# Design review: a minibinder for a Streptomyces winged helix-turn-helix regulator

The target was a winged helix-turn-helix transcriptional regulator from Streptomyces, possibly one domain of it.

Target sequence: MSHSEHRRRPETNSAEVTSSTGKEPRDDIFTLNLRHALHILNGEWIPDVLVALADGPKQYTGLLGTIREKTHEDGWSETRHLYLQESVLNRTLRRLEREELVERHREPTFPYRARYQLTSAANELLTALTPLTEWPKHHADLVSRAQQAGHREQ

Starting binder sequence: MDILEEFFEEIDNEEDFEEFKESVMWRALDFFEEMEEEGGGSNDEEEEIEFLEEIRERLKEMYKEAKKAQ

Co-folded model of the target and the binder:
């Protein structure tokens, strides 16, 4: 069997990345994986649900209450996204459950309470995101200007 | 609907009503998705939200009526 691909497929064994030099561009795999992560996180209430479950399982009512208690303006939306509607939470939890980021465990007896918890994959995702949450703190003026520019275009 | 009214009469507090309501809405999503797989049709997310809101409001109305009848 012949190798149909270019033999230039880089077989980098060492130090392919000259870290911190700024000369090595991100490769196509970096861009693809970044796009995957952004897609998984792309939902109005996705971060709120994940964070609310980060300290342990919650019943539906506890989850809803935790999110509503902590919700505040984020500076990006000019409309009413300060109050989580139940139907939106229902659909958000359904999506997260289908993506295997959240597990739902329903009690077998009336009133069939549901308890939600993060999967190990979701916990790993939150851990990976932690350094990213520091970036806006160090670039607060940039974030503020980006928010203001977005409002003027809307 | 008589079956739901009997359930609502057994509920003694708002937290249990909210938990039961969520279980019904979750089942409604199961049913909705089963119909999509069978029929090949699809509804957008806004249609699903509106559907869930209608169910939610009807459950709230039924609960209130069940408690008045007591």
């Amino acid at each position: 069997m012949s190798h149909s691909e270019h033999r230039r497929r880089p077989e980098t064994n060492s130090a392919e990345v000259t870290s911190s030099t700024g000369k090595e561009p991100r490769d196509d795999i970096f861009t693809l994986n970044l796009r995957h992560a952004l897609h998984i996180l792309n939902g109005e209430w996705i971060p709120d649900v994940l964070v609310a479950l980060a300290d342990g399982p919650k019943q539906y009512t506890g989850l809803l209450g935790t999110i509503r208690e902590k919700t505040h303006e984020d500076g990006w939306s000019e409309t009413r996204h300060l109050y989580l509607q139940e139907s939106v939470l229902n659909r958000t939890l359904r999506r997260l459950e289908r993506e295997e980021l959240v597990e739902r465990h329903r009690e077998p007896t009336f009133p069939y309470r549901a308890r939600y918890q993060l999967t190990s994959a979701a916990n790993e995702l939150l851990t990976a995101l932690t350094p990213l949450t520091e970036w806006p703190k160090h670039h607060a003026d940039l974030v503020s200007r980006a928010q203001q520019a977005g409002h003027r275009e809307q | 609907m008589d079956i739901l009214e009997e359930f609502f009469e057994e509920i003694d507090n708002e937290e249990d009503f909210e938990e039961f309501k969520e279980s019904v809405m979750w089942r409604a999503l199961d049913f909705f998705e089963e119909m999509e797989e069978e029929g090949g049709g699809s509804n957008d997310e806004e249609e699903e939200i509106e559907f869930l809101e209608e169910i939610r409001e009807r459950l709230k109305e039924m609960y209130k009526e069940a408690k008045k009848a007591q």

All structures and binding outcomes here were predicted by computation, and none was measured in an assay.

## Trial 1: D16F/E22L/L52I

In the binder's helix 2, D16 rested on target P111 and formed a salt bridge with R113, while E22 lay against target Y60, paired with R104 and hydrogen-bonded to Y116. L52, in helix 3, touched target S87.

The variant ranked far worse than the starting design, which remained the incumbent, or best design so far. No reliable pose emerged, possibly because two target arginines had lost their acidic partners.

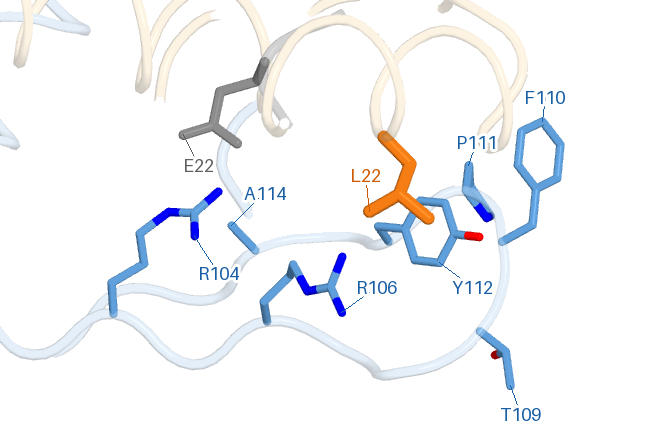
E22L overlaid on the incumbent's pose, with the old side chain gray, the new one orange and target residues, including R104, R106 and Y112, blue. In every panel, a dashed line is a polar contact in that particular model; the discussion ignores those that don't recur across predictions.

## Trial 2: D16I/R56Y

This pair replaced D16, the partner of target R113, and helix 3's R56, which formed a salt bridge with target E86.

It was predicted to be strongly deleterious, and the binder's placement became uncertain. Neither new side chain was charged, so the loss of either ion pair could have been responsible.

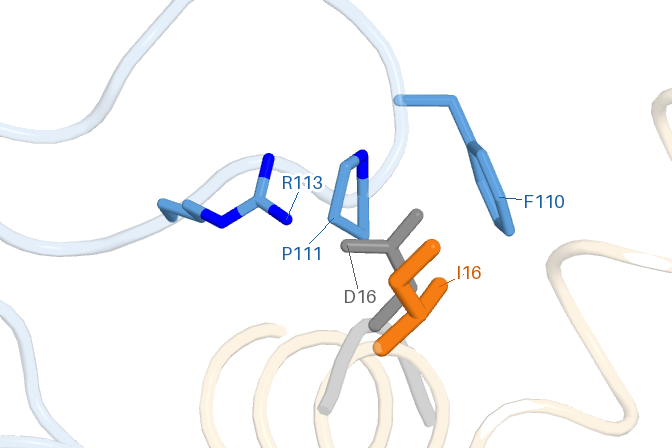
D16I beside target F110, P111 and R113.

## Trial 3: F20I/W26Q

Both substitutions replaced aromatics in helix 2. F20 lay against the target loop at F110, P111 and Y112, and W26 covered target L93, R94, E97 and R104.

The design ranked far worse and had no dependable pose. Smaller side chains probably could not replace the broad surfaces that the rings had buried.

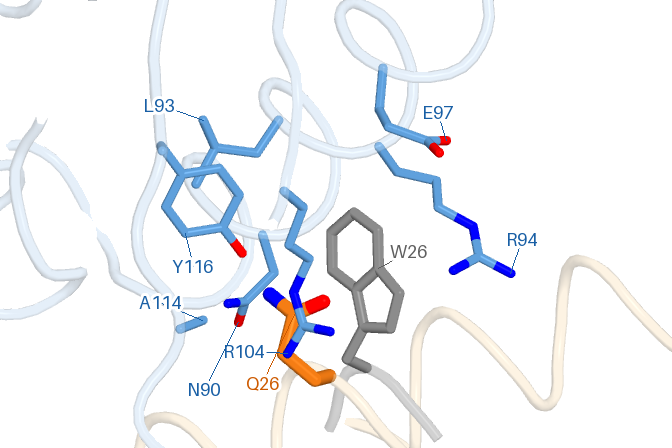
W26Q superimposed on the incumbent's pose near target L93, R94, E97 and R104.

## Trial 4: E10R/E18I/E19Q

E10, in helix 1, only grazed target F110. In helix 2, E18 sat near the similarly charged target E86, while E19 touched target T61 and R113 and hydrogen-bonded to T61, including its backbone.

The combination was predicted to be beneficial and became the incumbent. R10 settled against F110, and I18 against Y60 and T61. Q19 lost the backbone bond but still hydrogen-bonded to T61 and added contact with P111. Elsewhere, binder E15 gained a hydrogen bond to T61, while binder E45 lost its salt bridge to R91. Exchanging a repelled charge for nonpolar contact at position 18 was a plausible benefit, though the three effects could not be separated.

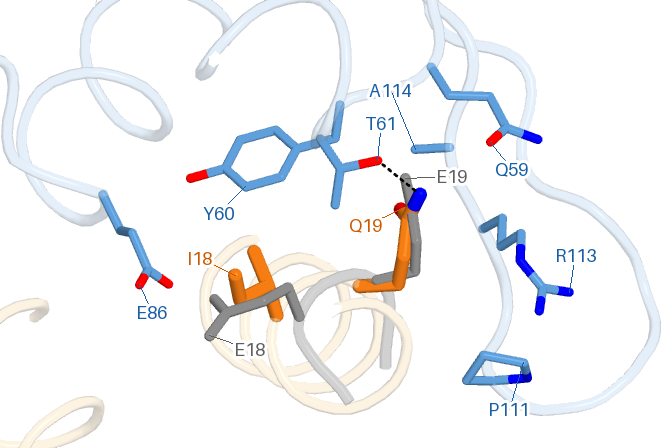
E18I and E19Q with target Y60, T61, E86, P111 and R113.

## Trial 5: E15M/Q19H/E33R

All three positions lay in helix 2. E15 and Q19 hydrogen-bonded to target T61, and E33 formed salt bridges with target R94 and R98.

This variant ranked far worse, with no trustworthy pose. An arginine facing two target arginines was a likely liability, and the bonds to T61 may also have suffered.

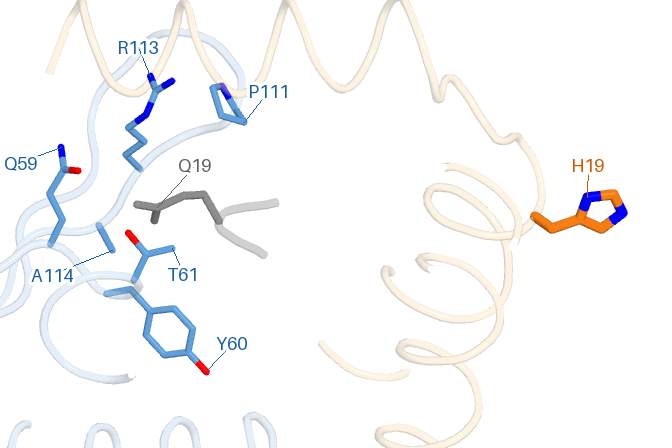
Q19H overlaid on the incumbent's pose near target T61, P111 and R113.

## Trial 6: F7Y/E48W

F7, in helix 1, rested on target F110. E48, in helix 3, lay along target R91 and formed a salt bridge with it.

The pair was predicted to be strongly deleterious. Y7 kept the F110 contact and added a hydrogen bond to target Y112, but W48 found no stable partner, and binder M25 lost contact with E86 and S87. Losing the R91 salt bridge seemed the likelier cause.

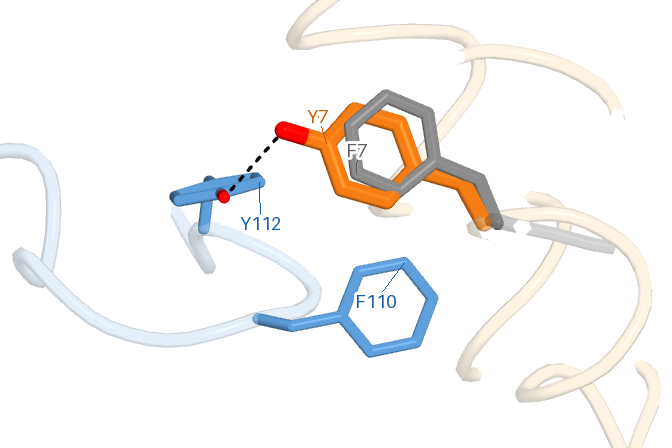
F7Y beside target F110 and Y112.

## Trial 7: E15L/D16R/E33H

Three acids in helix 2 were replaced: E15, bonded to target T61; D16, paired with R113; and E33, paired with R94 and R98.

The result ranked far worse, and its binding mode was unresolved. R16 would have brought positive charge toward R113, and a mostly neutral histidine was probably a poor substitute for the carboxylate at position 33.

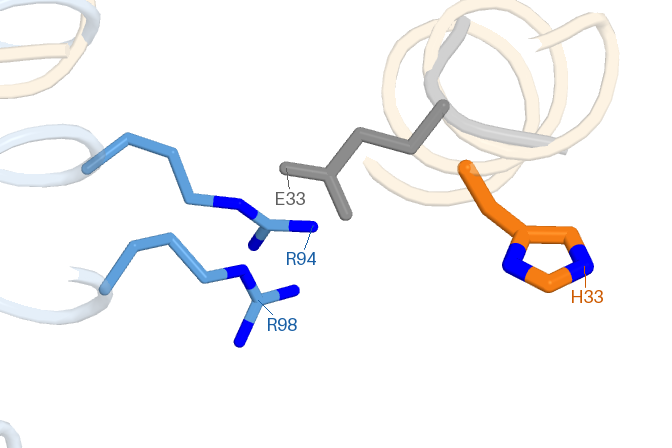
E33H superimposed on the incumbent's pose beside target R94 and R98.

## Trial 8: F7L/I18E/E45D

F7 touched target F110, I18 lay against target Y60 and T61, and E45, in helix 3, rested on target R91.

These substitutions were predicted to be deleterious. L7 still reached F110, and D45 gained a salt bridge with R91, but E18 lost the isoleucine's contacts and again sat near target E86. That repulsion fitted the reading of trial 4, although losing the ring at position 7 may have contributed.

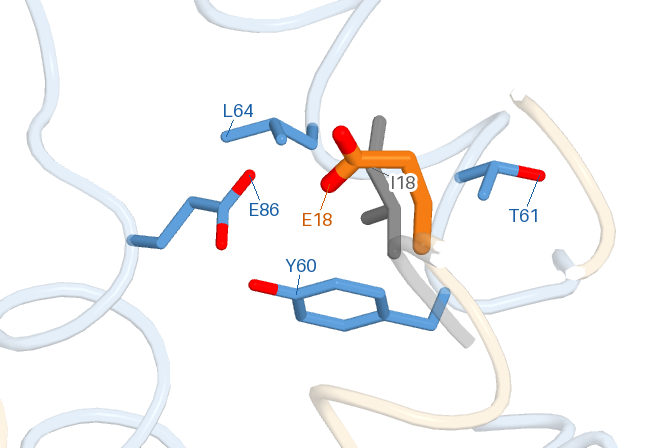
I18E among target Y60, T61, L64 and E86.

## Trial 9: D30I/E48D

D30, in helix 2, formed a salt bridge with target R94. E48, in helix 3, formed one with target R91.

The variant ranked better and became the incumbent, carrying both substitutions forward alongside those of trial 4. I30 lay against R94, and the shorter D48 preserved the R91 salt bridge. Binder E37 gained a salt bridge with R98, and binder F20 regained a contact with Y112 lost in trial 4. An arginine has a nonpolar stem as well as a charged tip, so I30 may have covered the stem of R94 while binder E33 continued to satisfy its charge. Neither substitution was tested alone.

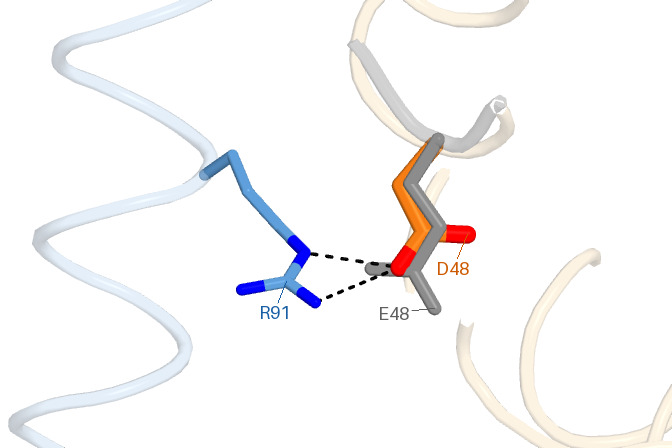
E48D beside target R91.

## Trial 10: D16W/E33Q

In helix 2, D16 paired with target R113, and E33 with target R94 and R98.

Replacing them was predicted to be strongly deleterious and left the pose in doubt. Glutamine nearly matches glutamate in shape, so charge may have been what counted at position 33, but the loss of D16 could also have explained the result.

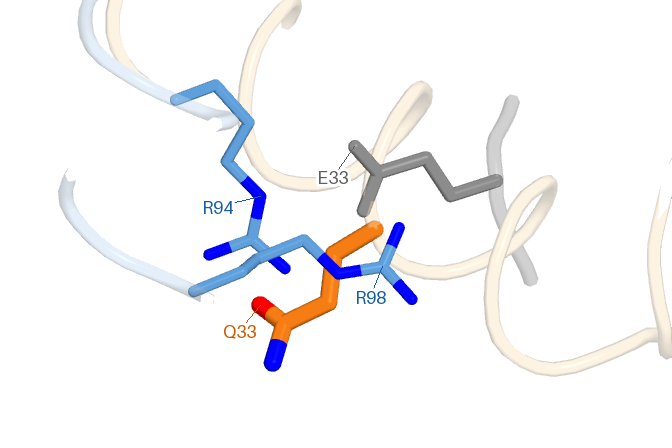
E33Q overlaid on the incumbent's pose near target R94 and R98.

## Trial 11: E33W/D48L/I49V

E33 bridged target R94 and R98. In helix 3, D48 paired with target R91, and I49 touched target V88 and R91.

The design ranked far worse, without a credible pose. Removing the acidic partners of three neighbouring arginines probably mattered more than trimming a methyl group at position 49.

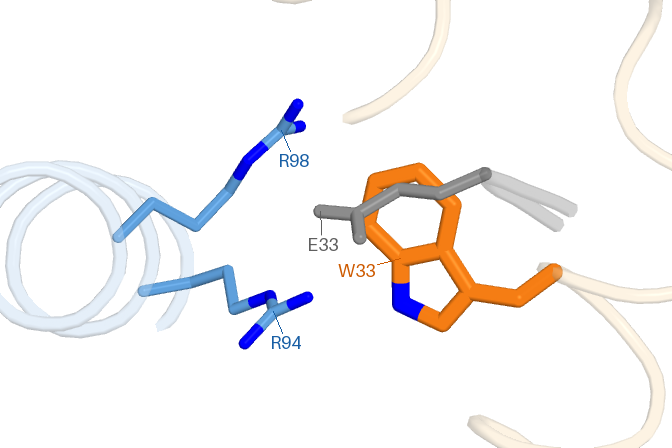
E33W superimposed on the incumbent's pose near target R94 and R98.

## Trial 12: F7V/E22M/R56N

F7 rested on target F110, and R56 on target E86. E22 touched target Y60, paired with R104 and hydrogen-bonded to Y116.

Together the substitutions were predicted to be strongly deleterious. V7 kept contact with F110, whereas N56 hardly reached E86. M22 lay against Y60, N90 and Y116 and gained a backbone hydrogen bond with N90, but lacked the glutamate's polar side-chain bonds. Binder F20 also lost contact with F110 and Y112, and I30 with R94. The new nonpolar contacts apparently did not make up for these losses.

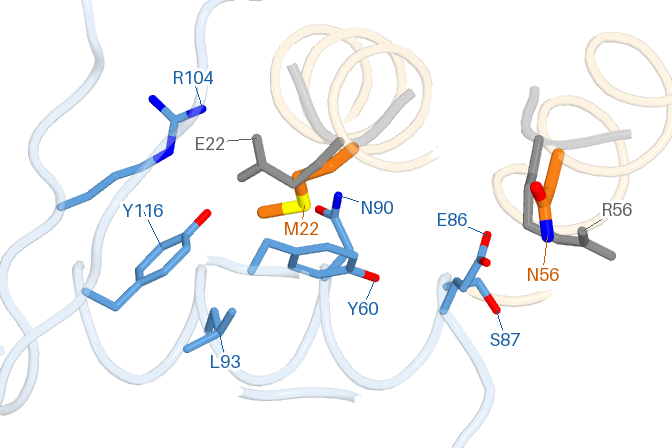
E22M and R56N with target Y60, E86, N90, R104 and Y116.

## Trial 13: L52V/R56N

Both substitutions shortened side chains in helix 3, where L52 touched target S87 and R91, and R56 touched target E86.

The pair ranked worse. V52 retained only S87, N56 scarcely met E86, and binder E37 lost its salt bridge with R98. Reach seemed to matter along this helix. Because R56N also appeared here, the larger loss in trial 12 probably involved F7V or E22M.

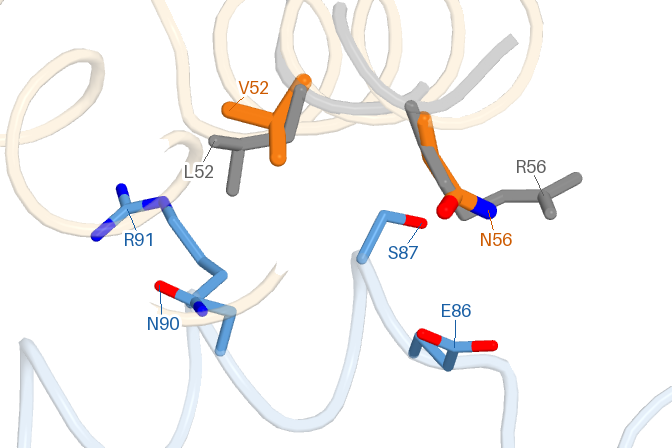
L52V and R56N beside target E86, S87, N90 and R91.

## Trial 14: R10E/Q19K/S23N

R10, in helix 1, lay against target F110. In helix 2, Q19 hydrogen-bonded to target T61 and touched R113, while S23 only brushed target R104, R106, P111 and Y112.

The variant was predicted to be strongly deleterious and could not be placed reliably. K19 may have been repelled by R113, and the return to E10 may have given up the F110 contact.

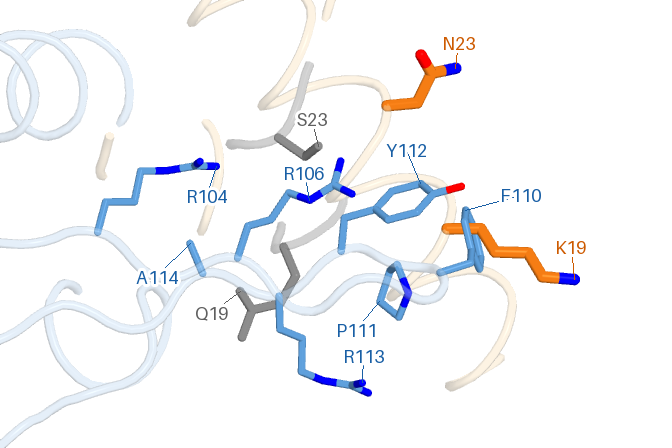
Q19K and S23N overlaid on the incumbent's pose near target R104, R106, P111, Y112 and R113.

## Trial 15: F20L/E45K

F20, in helix 2, contacted target F110 and Y112. E45, in helix 3, lay on target R91.

This design ranked far worse, and its pose was uncertain. As with isoleucine in trial 3, leucine may have matched the target's aromatic loop poorly, while K45 would have put a positive charge beside R91.

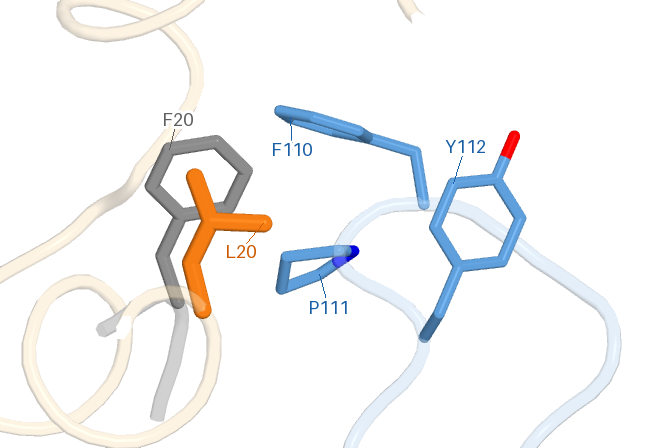
F20L beside target F110, P111 and Y112.

## Trial 16: E15R/E22A/E53D

In helix 2, E15 hydrogen-bonded to target T61, and E22 engaged target Y60, R104 and Y116. E53, in helix 3, made hydrogen bonds with target S87, one involving backbone.

The set was predicted to be strongly deleterious, and no convincing complex formed. Alanine could not supply E22's polar bonds, a likely cost, though the other substitutions may have disturbed the bonds to T61 and S87.

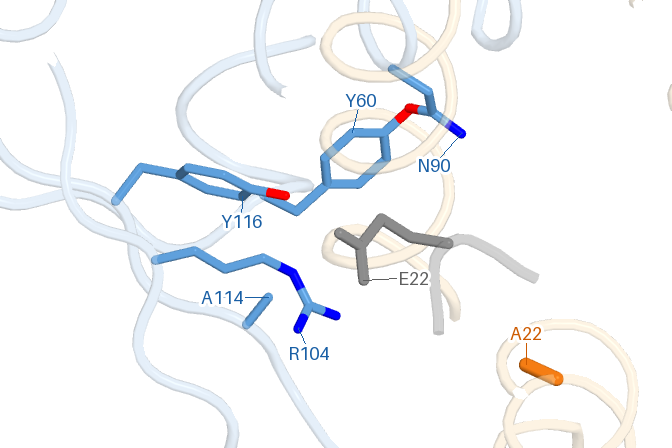
E22A superimposed on the incumbent's pose near target Y60, R104 and Y116.

## Trial 17: R10Q/I11V/E22R

R10 and I11, the latter in the loop after helix 1, both touched target F110. E22 paired with target R104 and hydrogen-bonded to Y116.

The variant ranked far worse and lacked a settled pose. Reversing the charge opposite R104 was the most obvious suspect, possibly compounded by thinner coverage of F110.

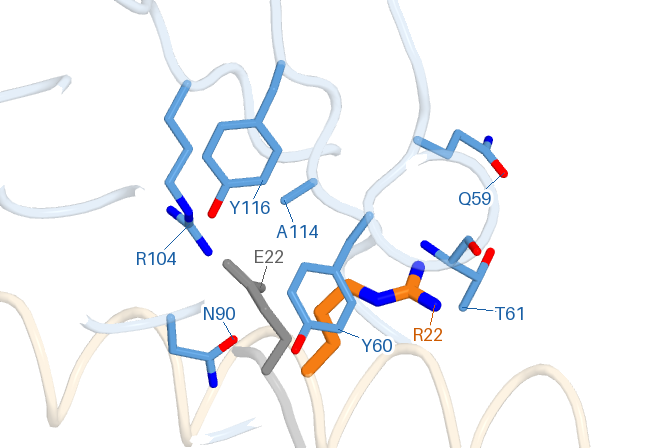
E22R overlaid on the incumbent's pose near target Y60, R104 and Y116.

## Trial 18: F7I/E53T

F7, in helix 1, rested on target F110, and E53, in helix 3, hydrogen-bonded to target S87.

The pair was predicted to be strongly deleterious, with no reliable placement. Isoleucine may have covered F110 less well, and threonine may have been too short for S87, but no contacts were available to distinguish these explanations.

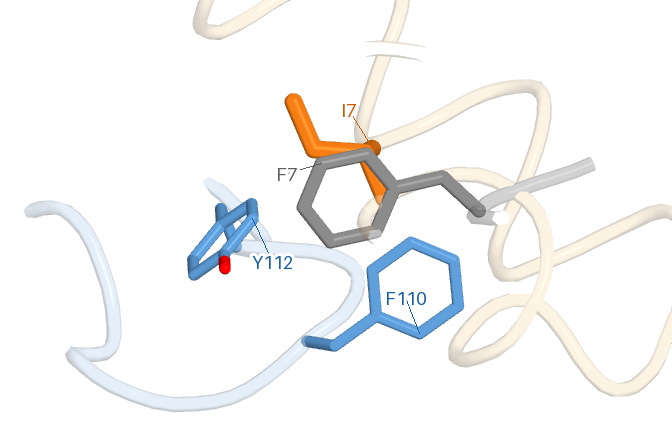
F7I superimposed on the incumbent's pose beside target F110 and Y112.

## The final design

The best design came from trial 9 and carried E10R/E18I/E19Q/D30I/E48D. It ranked far better than the starting design, and its interface was predicted with confidence.

Final binder sequence: MDILEEFFERIDNEEDFIQFKESVMWRALIFFEEMEEEGGGSNDEEEDIEFLEEIRERLKEMYKEAKKAQ

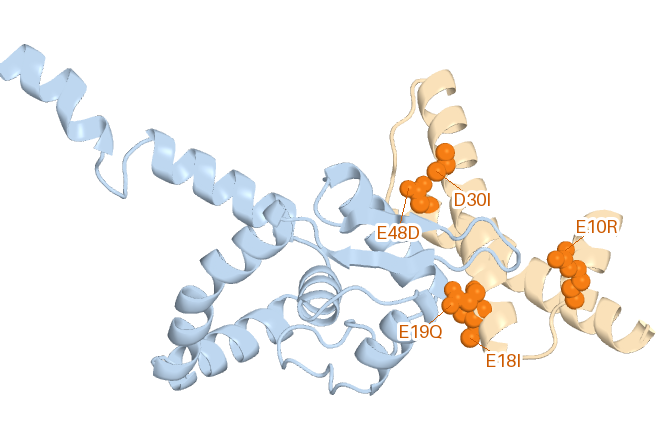
The final complex, with the target pale blue, the binder pale orange and the side chains that differ from the start as orange spheres.

## What this target wants

Every trial combined substitutions, so these preferences were inferred from patterns. Above all, the predictions favored acids opposite the target's arginines: binder D16 for R113, E22 for R104, E33 for R94 and R98, and D48 for R91. Every variant that removed one of these charges ranked far worse, whether the replacement was nonpolar, polar or basic.

They also favored aromatic and nonpolar contact at the target's F110–Y112 loop, supplied by binder F7, I11 and F20, with R10 alongside. Binder W26 lay against target R104, and isoleucines suited position 18, against Y60 and T61, and position 30, against R94. Hydrogen bonds ran from binder E15 and Q19 to target T61 and from binder E53 to target S87, while the long L52 and R56 kept helix 3 in reach of the target.

The predictions argued against an acid at position 18 near target E86, added positive charge facing the arginines, smaller replacements for the aromatics and shorter side chains at positions 52 and 56.